A phenylalanine on a helix sits at the heart of this site, with leucines nearby and a strand running alongside. The target is a solute-binding protein family 5 domain-containing protein from Xanthobacter autotrophicus, possibly just one domain of it, and the binder is a nanobody.

Target: MVQFEAHHQRLSREAPASSQGRVSEAKASGFAERAVEGVRVLTLRRDVTWTDGVQTAAIDALLIGPDASFSVVSDADDPADAQADFAQFLPRLIDLVLQTR

Starting nanobody: EVQLQASGGGLVQAGGSLRLSCAASGRIGRRAIMAWFRQAPGKEREFVTAISLGDGRTSYTDSVKGRFTISRDNAKNTVYLEMNSLKPEDTAVYYCATLQLYVWELAEFEELYDYWGQGTQVTVSS

Computed backbone of the complex, before any changes:
Amino acid sequence: MVQFEAHHQRLSREAPASSQGRVSEAKASGFAERAVEGVRVLTLRRDVTWTDGVQTAAIDALLIGPDASFSVVSDADDPADAQADFAQFLPRLIDLVLQTR
Amino acid sequence: EVQLQASGGGLVQAGGSLRLSCAASGRIGRRAIMAWFRQAPGKEREFVTAISLGDGRTSYTDSVKGRFTISRDNAKNTVYLEMNSLKPEDTAVYYCATLQLYVWELAEFEELYDYWGQGTQVTVSS
């Protein structure tokens, strides 16, 4: 949890420079961890303001299984859609994480 | 809800080329993955290629590397598959599919894809 949160706070702070100016602001919030069928699911919400004025929201997640971990992004213009998509896909993601050795 | 329309299949001689299109309508995730799968008669459906609509990252199954190229036109919500140097073993129904979230390491697993086109037949004669 602590490394996940610190990593994403750093990425958000650095996003204007690392995007070569395409991002004007990024914010990571809502850090959470839960277990689903023995898989650790670390999540946050990421809000991005782009230099053309567009605003987007995403759910960034790290799924940590017994033998592998996976980064997941659910990204939409509407944050409710990003959350709904993530929630809808999560059971299938868990199944695949548990299949991977 | 998303609907996918695959087109561009046909009959071609070995060594020939075809270009498939997959047009999407409805809400497409900003970092959605669009992919092509194919199914030959009597075989399981297999992953061919995928592209991220977010950053344009691509992946190809080994048997098509160097011969097939996936590309995108985000303004039209359309992906293309340029197939060159076609072989008889490329004969299959080609399906496009979309995954509304980004999980690149799992993009080849068909069970993650929510929306599927009806497919377009590609037949390569020897």

All structures and binding effects here are computed, not measured, and may be mistaken. Numbering runs sequentially along each chain and follows no antibody scheme.

At the start, the binder's CDR3 loop covers the target's helix residues F89, R92, L93 and L96 and its strand from F70 to S74. CDR1 faces an acidic patch that includes target D75, D77, D81 and D85. Every change is made to the binder, and each trial is compared with the template, the best design so far.

## Trial 1

What does L101->Y do in CDR3?

The variant is expected to be a far weaker binder. The leucine fits between target V72, S74 and F89, where strand meets helix. With tyrosine, the nanobody cannot be placed reliably, which suggests that the ring is too bulky for this space.

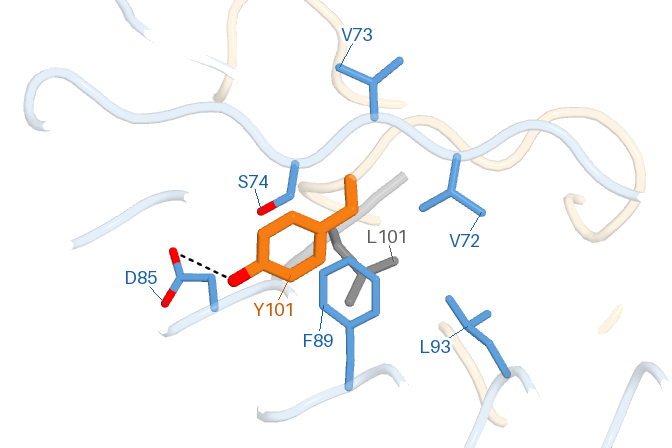
L101->Y beside target V72, S74 and F89, with the old side chain gray, the new one orange and target residues blue. Each close-up shows one of several predicted models, with close polar atoms joined by dashes; a bond that most other predictions lack is treated as absent in the text.

## Trial 2

How does V103->N + F109->V fare?

By the model, it is less likely to bind. In the template, V103 touches target V72 and L93, and F109 rests on target L96. The variant has no dependable pose. Added polarity at 103 or shorter reach at 109 could each weaken this nonpolar cover.

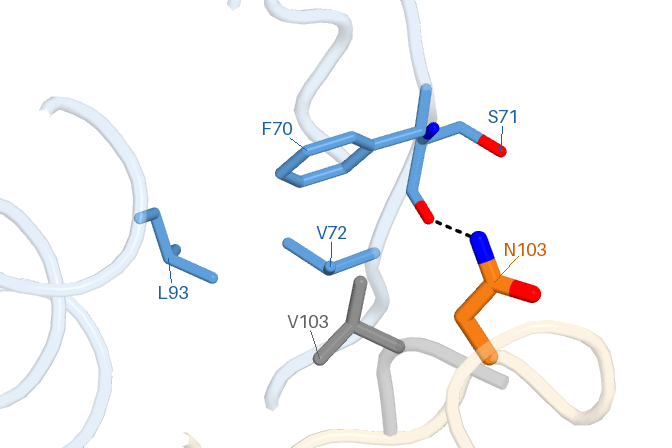
V103->N near target F70, V72 and L93.

## Trial 3

Does L101->I matter?

Yes, it is expected to make a stronger binder, and it becomes the template. Isoleucine keeps target S74 and F89 and trades target V72 for D85 and L93. Binder R30 also gains a salt bridge to target D75. Isoleucine matches leucine in size but branches nearer the backbone, so shape is the likely reason.

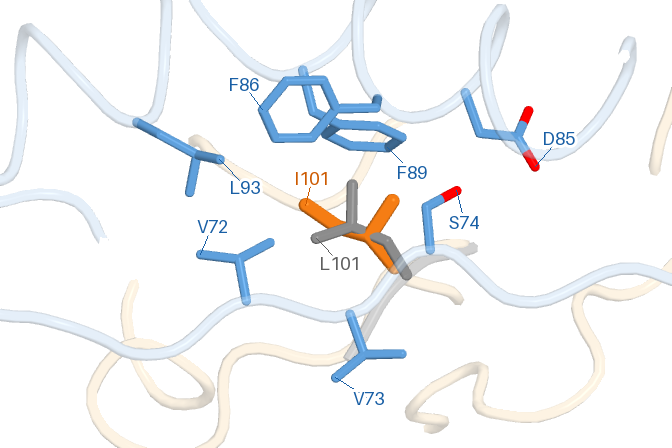
L101->I among target S74, D85, F89 and L93.

## Trial 4

What follows from L106->P in CDR3?

A weaker binder is expected. Leucine spans target F70 and L96, whereas proline reaches only F70, and binder I101 loses touch with target L93. Proline is probably too short to bridge strand and helix, and it may also constrain the loop.

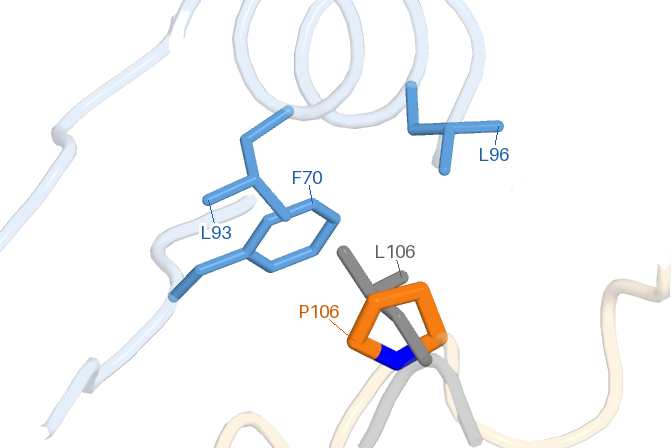
L106->P with target F70, L93 and L96.

## Trial 5

What does G29->S + R31->N do in CDR1?

The pair is more likely to bind, by the model, and both changes enter the template. Glycine only grazes target D75, while serine hydrogen-bonds to its side chain and backbone. N31 also bonds to that aspartate and removes a positive charge near target R46. These gains seem to outweigh losses such as binder R27's salt bridge to target D81, though neither change can be credited alone.

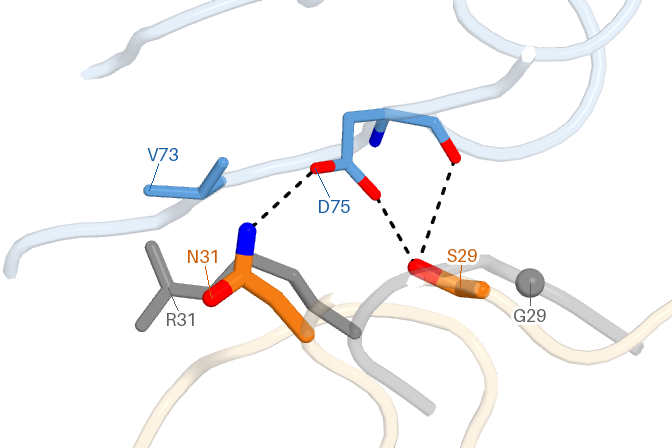
G29->S + R31->N beside target V73 and D75.

## Trial 6

How does R30->Y + L112->F compare?

It is expected to be a much weaker binder. Y30 keeps target T56 and adds target W50 and a backbone hydrogen bond to D75, but F112 gives up the leucine's hold on target L93 and L96. The nanobody shifts, and its D114 loses the salt bridge to target R92. The losses lie along the helix, hinting that the ring at 112 fits poorly.

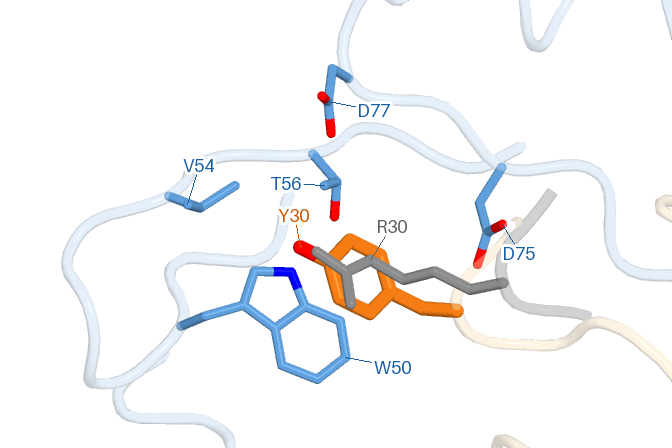
R30->Y near target W50, T56 and D75.

## Trial 7

What comes of I101->G + Y102->F + L112->F?

Binding is far less likely, by the model, and no trustworthy pose emerges. Glycine removes the side chain lying against target S74, F89 and L93, and F112 again replaces a leucine on the helix. Either could hurt, while F102 can in principle keep its backbone bond to target V73.

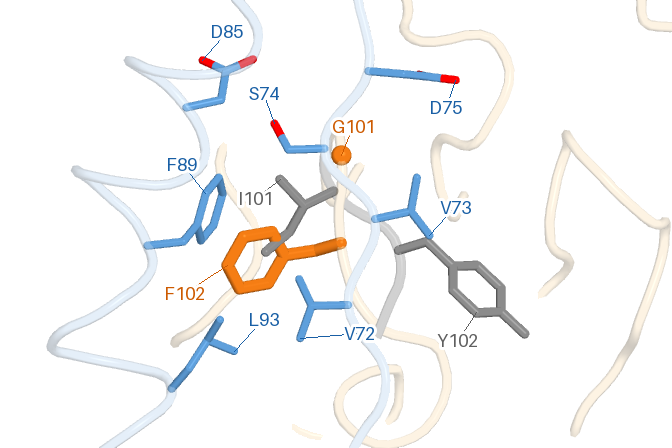
I101->G + Y102->F, laid onto the template's pose, near target V73, S74 and F89.

## Trial 8

What is the effect of D114->N in CDR3?

The result is expected to be a weaker binder. Aspartate forms a salt bridge with target R92, while neutral asparagine leans on target F89. Binder E111 also loses its backbone bond to target R92. Leaving that arginine without an acidic partner is the probable cost.

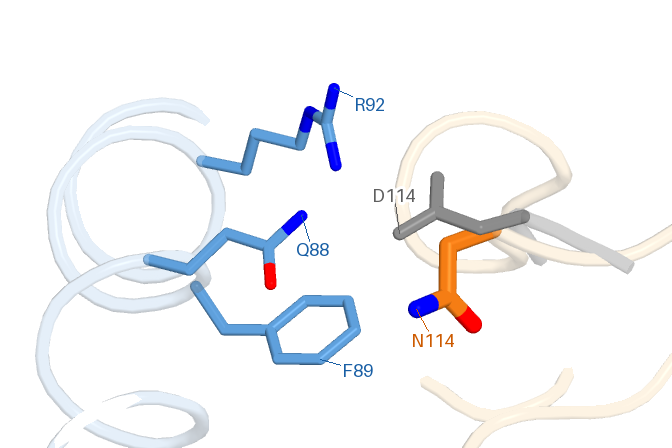
D114->N beside target Q88, F89 and R92.

## Trial 9

Where does R30->P + E111->Q + D114->E lead?

The design is much less likely to bind, by the model. Position 30 moves from target T56 to D75, and Q111 only brushes target R92 and L96. E114 keeps its charge but lies against target F89 without the salt bridge, suggesting that an acid must also be well placed.

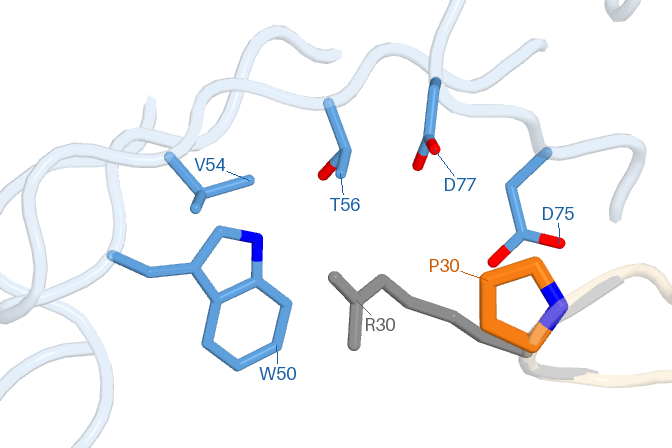
R30->P near target T56, D75 and D77.

## Trial 10

Does E111->D make a difference?

It is about as likely to bind, by the model, and the template stays. The shorter acid keeps the backbone bond to target R92, although it and binder F109 both lose contact with target L96. Those particular contacts appear to count for little.

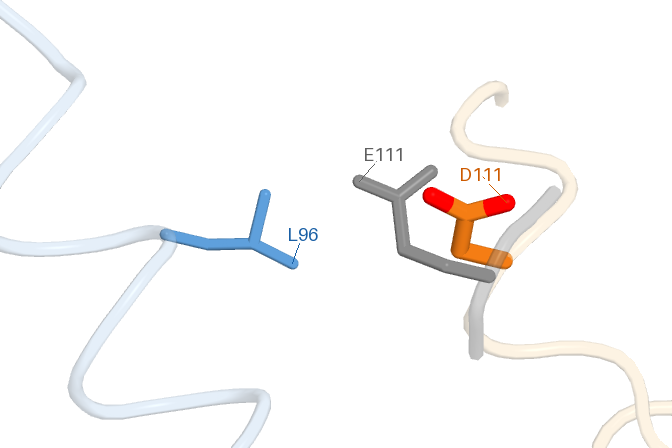
E111->D next to target L96.

## Trial 11

How does S29->G + L99->M turn out?

This design is expected to be a weaker binder. Glycine cannot make the serine's hydrogen bonds to target D75, and methionine does not keep the leucine's contact with target F89. CDR3 also loses packing against target L93 and L96. Either change may be responsible.

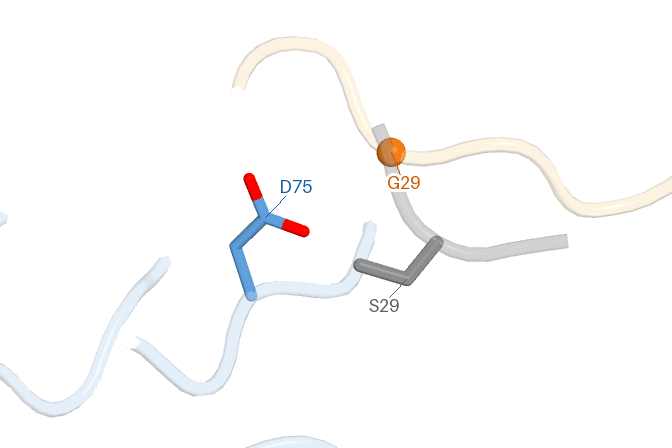
S29->G next to target D75.

## Trial 12

What about S29->A + D114->N?

By the model, binding is less likely. Alanine lacks the hydroxyl that bonds to target D75, and binder N31 loses its bond there too. N114 again gives up the salt bridge to target R92, so both loops seem to lose a polar anchor.

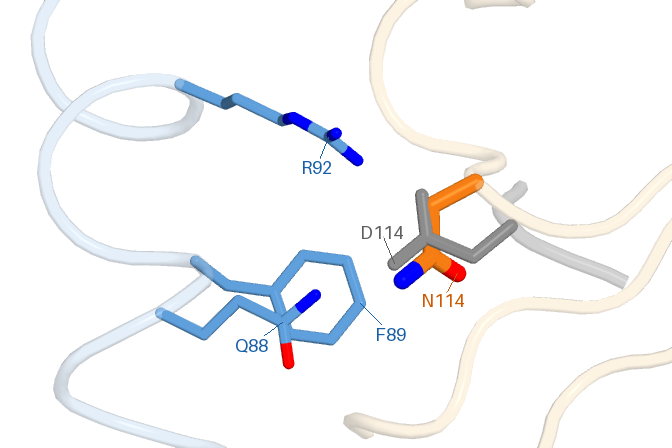
D114->N with target Q88, F89 and R92.

## Trial 13

What happens with I101->N + L112->R?

A far weaker binder is expected. In the template, both residues touch target L93 as part of a nonpolar cluster. The variant has no reliable pose to inspect, but burying an amide and a positive charge there, the latter near target R92, is plausibly costly.

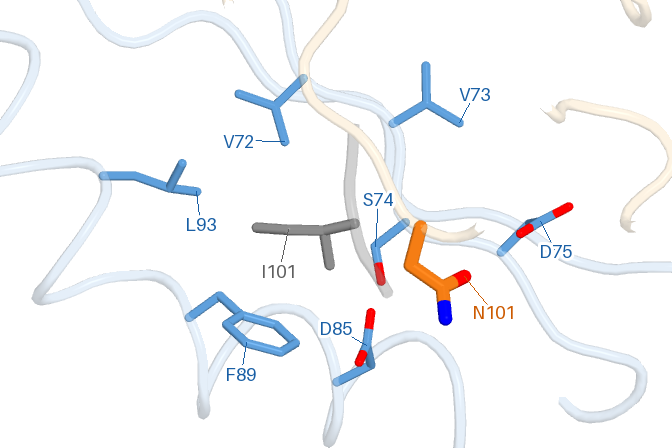
I101->N among target S74, F89 and L93.

## Trial 14

What does S29->G + I101->L bring?

It makes the design less likely to bind, by the model. The serine's bonds to target D75 disappear, and leucine touches target V72 in place of L93. Both changes restore starting residues, and the outcome agrees with trials 3 and 5.

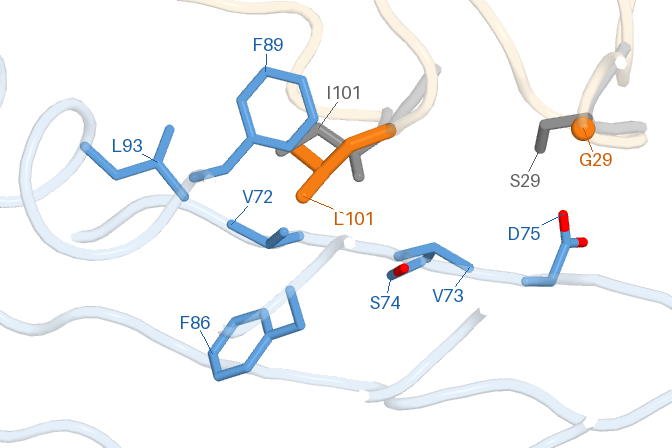
S29->G + I101->L near target V72, D75, F89 and L93.

## Trial 15

How does R30->Q + Y102->F + E105->N perform?

It is expected to be a much weaker binder. Q30 exchanges contact with target T56 for a hydrogen bond to target D75. F102 keeps the backbone bond to target V73, and N105 still touches target F70. The contacts do not explain so large a drop.

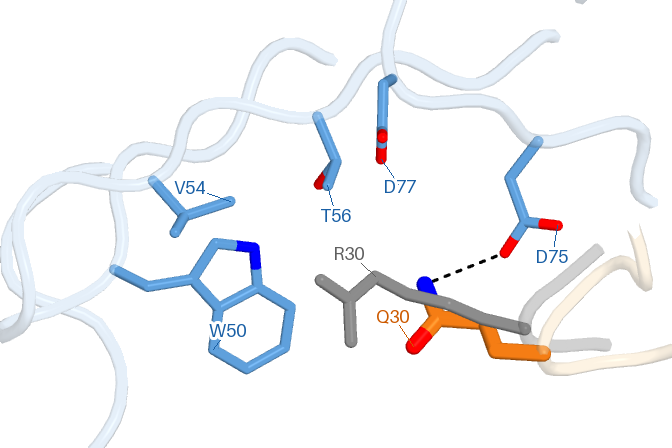
R30->Q near target T56, D75 and D77.

## Trial 16

What results from Q100->L + V103->S in CDR3?

The variant is far less likely to bind, by the model. L100 settles against target D85 and F89, but binder L99 loses its own contact with that phenylalanine. S103 bonds to the backbone of target S71 and lets go of target L93. The new contacts apparently do not make up for the lost nonpolar packing.

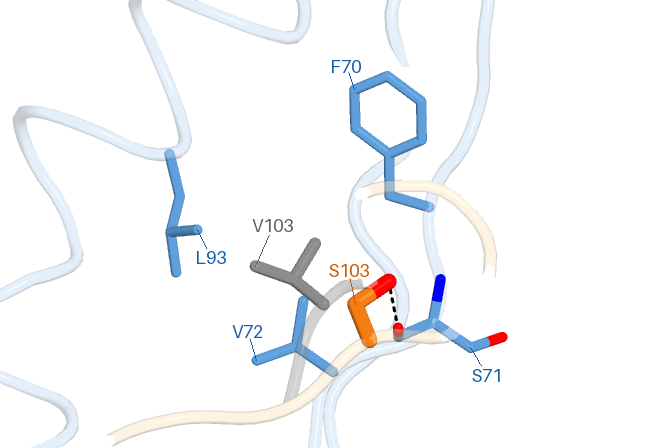
V103->S beside target S71, V72 and L93.

## Trial 17

How does S52->G + E111->D + D114->N fare?

It is expected to be a stronger binder and becomes the template. N114 turns to target F89, while D111 takes over the salt bridge to target R92. That handover may explain why a neutral change and a harmful one succeed in combination. Binder R27 also regains its salt bridge to target D81. Position 52, in CDR2, makes no lasting target contact before or after, but an indirect contribution is possible.

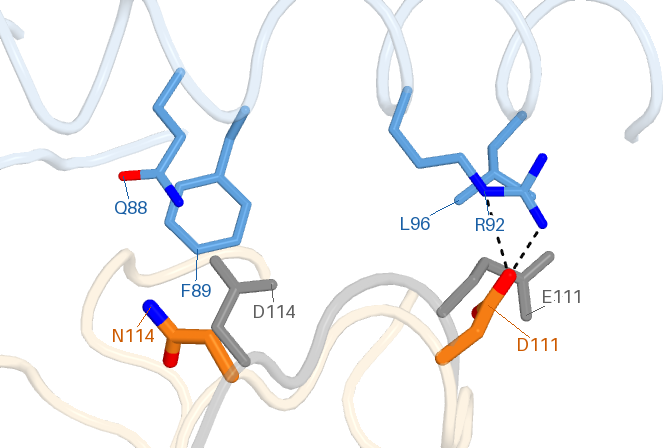
E111->D + D114->N with target F89, R92 and L96.

## Trial 18

What does F109->D + L112->N do?

By the model, binding becomes far less likely. D109 leaves target L96, and N112 hydrogen-bonds to target R92 but abandons L93 and L96. Binder L106 slips off target F70 and L96, and binder D111 loses its salt bridge. Polar side chains seem poorly suited to this leucine-lined face.

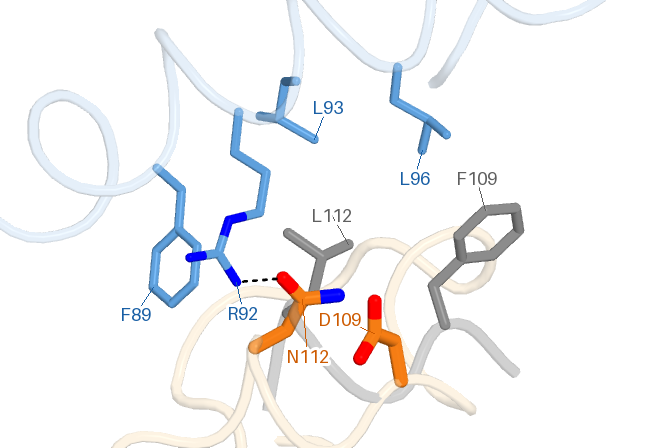
F109->D + L112->N near target R92, L93 and L96.

## What the target wants

The best design comes from trial 17 and is expected to be a far stronger binder than the start. It carries G29->S + R31->N + S52->G + L101->I + E111->D + D114->N.

Final nanobody: EVQLQASGGGLVQAGGSLRLSCAASGRISRNAIMAWFRQAPGKEREFVTAIGLGDGRTSYTDSVKGRFTISRDNAKNTVYLEMNSLKPEDTAVYYCATLQIYVWELAEFEDLYNYWGQGTQVTVSS

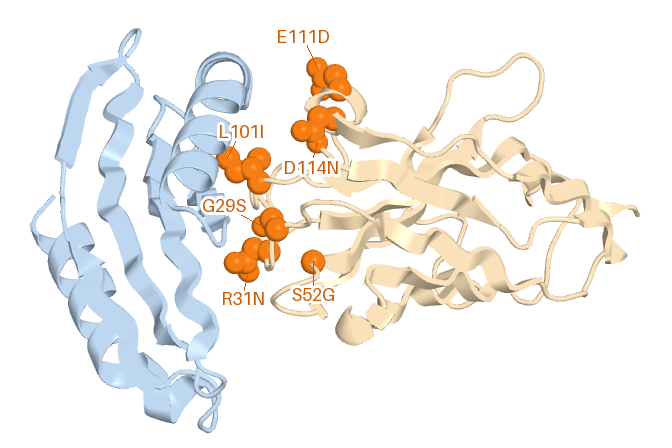
The whole final complex, with the target pale blue, the binder pale orange and side chains that differ from the start as orange spheres.

The predictions favor a nonpolar CDR3 surface across the target's strand and helix. At binder position 101, facing target V72, S74, F86 and F89, isoleucine does best of the residues tried. Around it, binder L99, V103, L106, F109 and L112 cover target F70, V72, F89, L93 and L96, while the backbone of binder Y102 pairs with target V73.

At the edges, they favor small hydrogen-bonding side chains at binder positions 29 and 31 for target D75, and an aspartate at 111 or 114 that reaches target R92. Binder R27 supplies a positive partner for target D81 and D85.

They disfavor tyrosine at 101, proline at 106 and leaving target R92 unpaired. On less direct evidence, from combined changes only, they also disfavor glycine or asparagine at 101, polar residues at 103, aspartate at 109, and replacing binder S29, R30 or L112.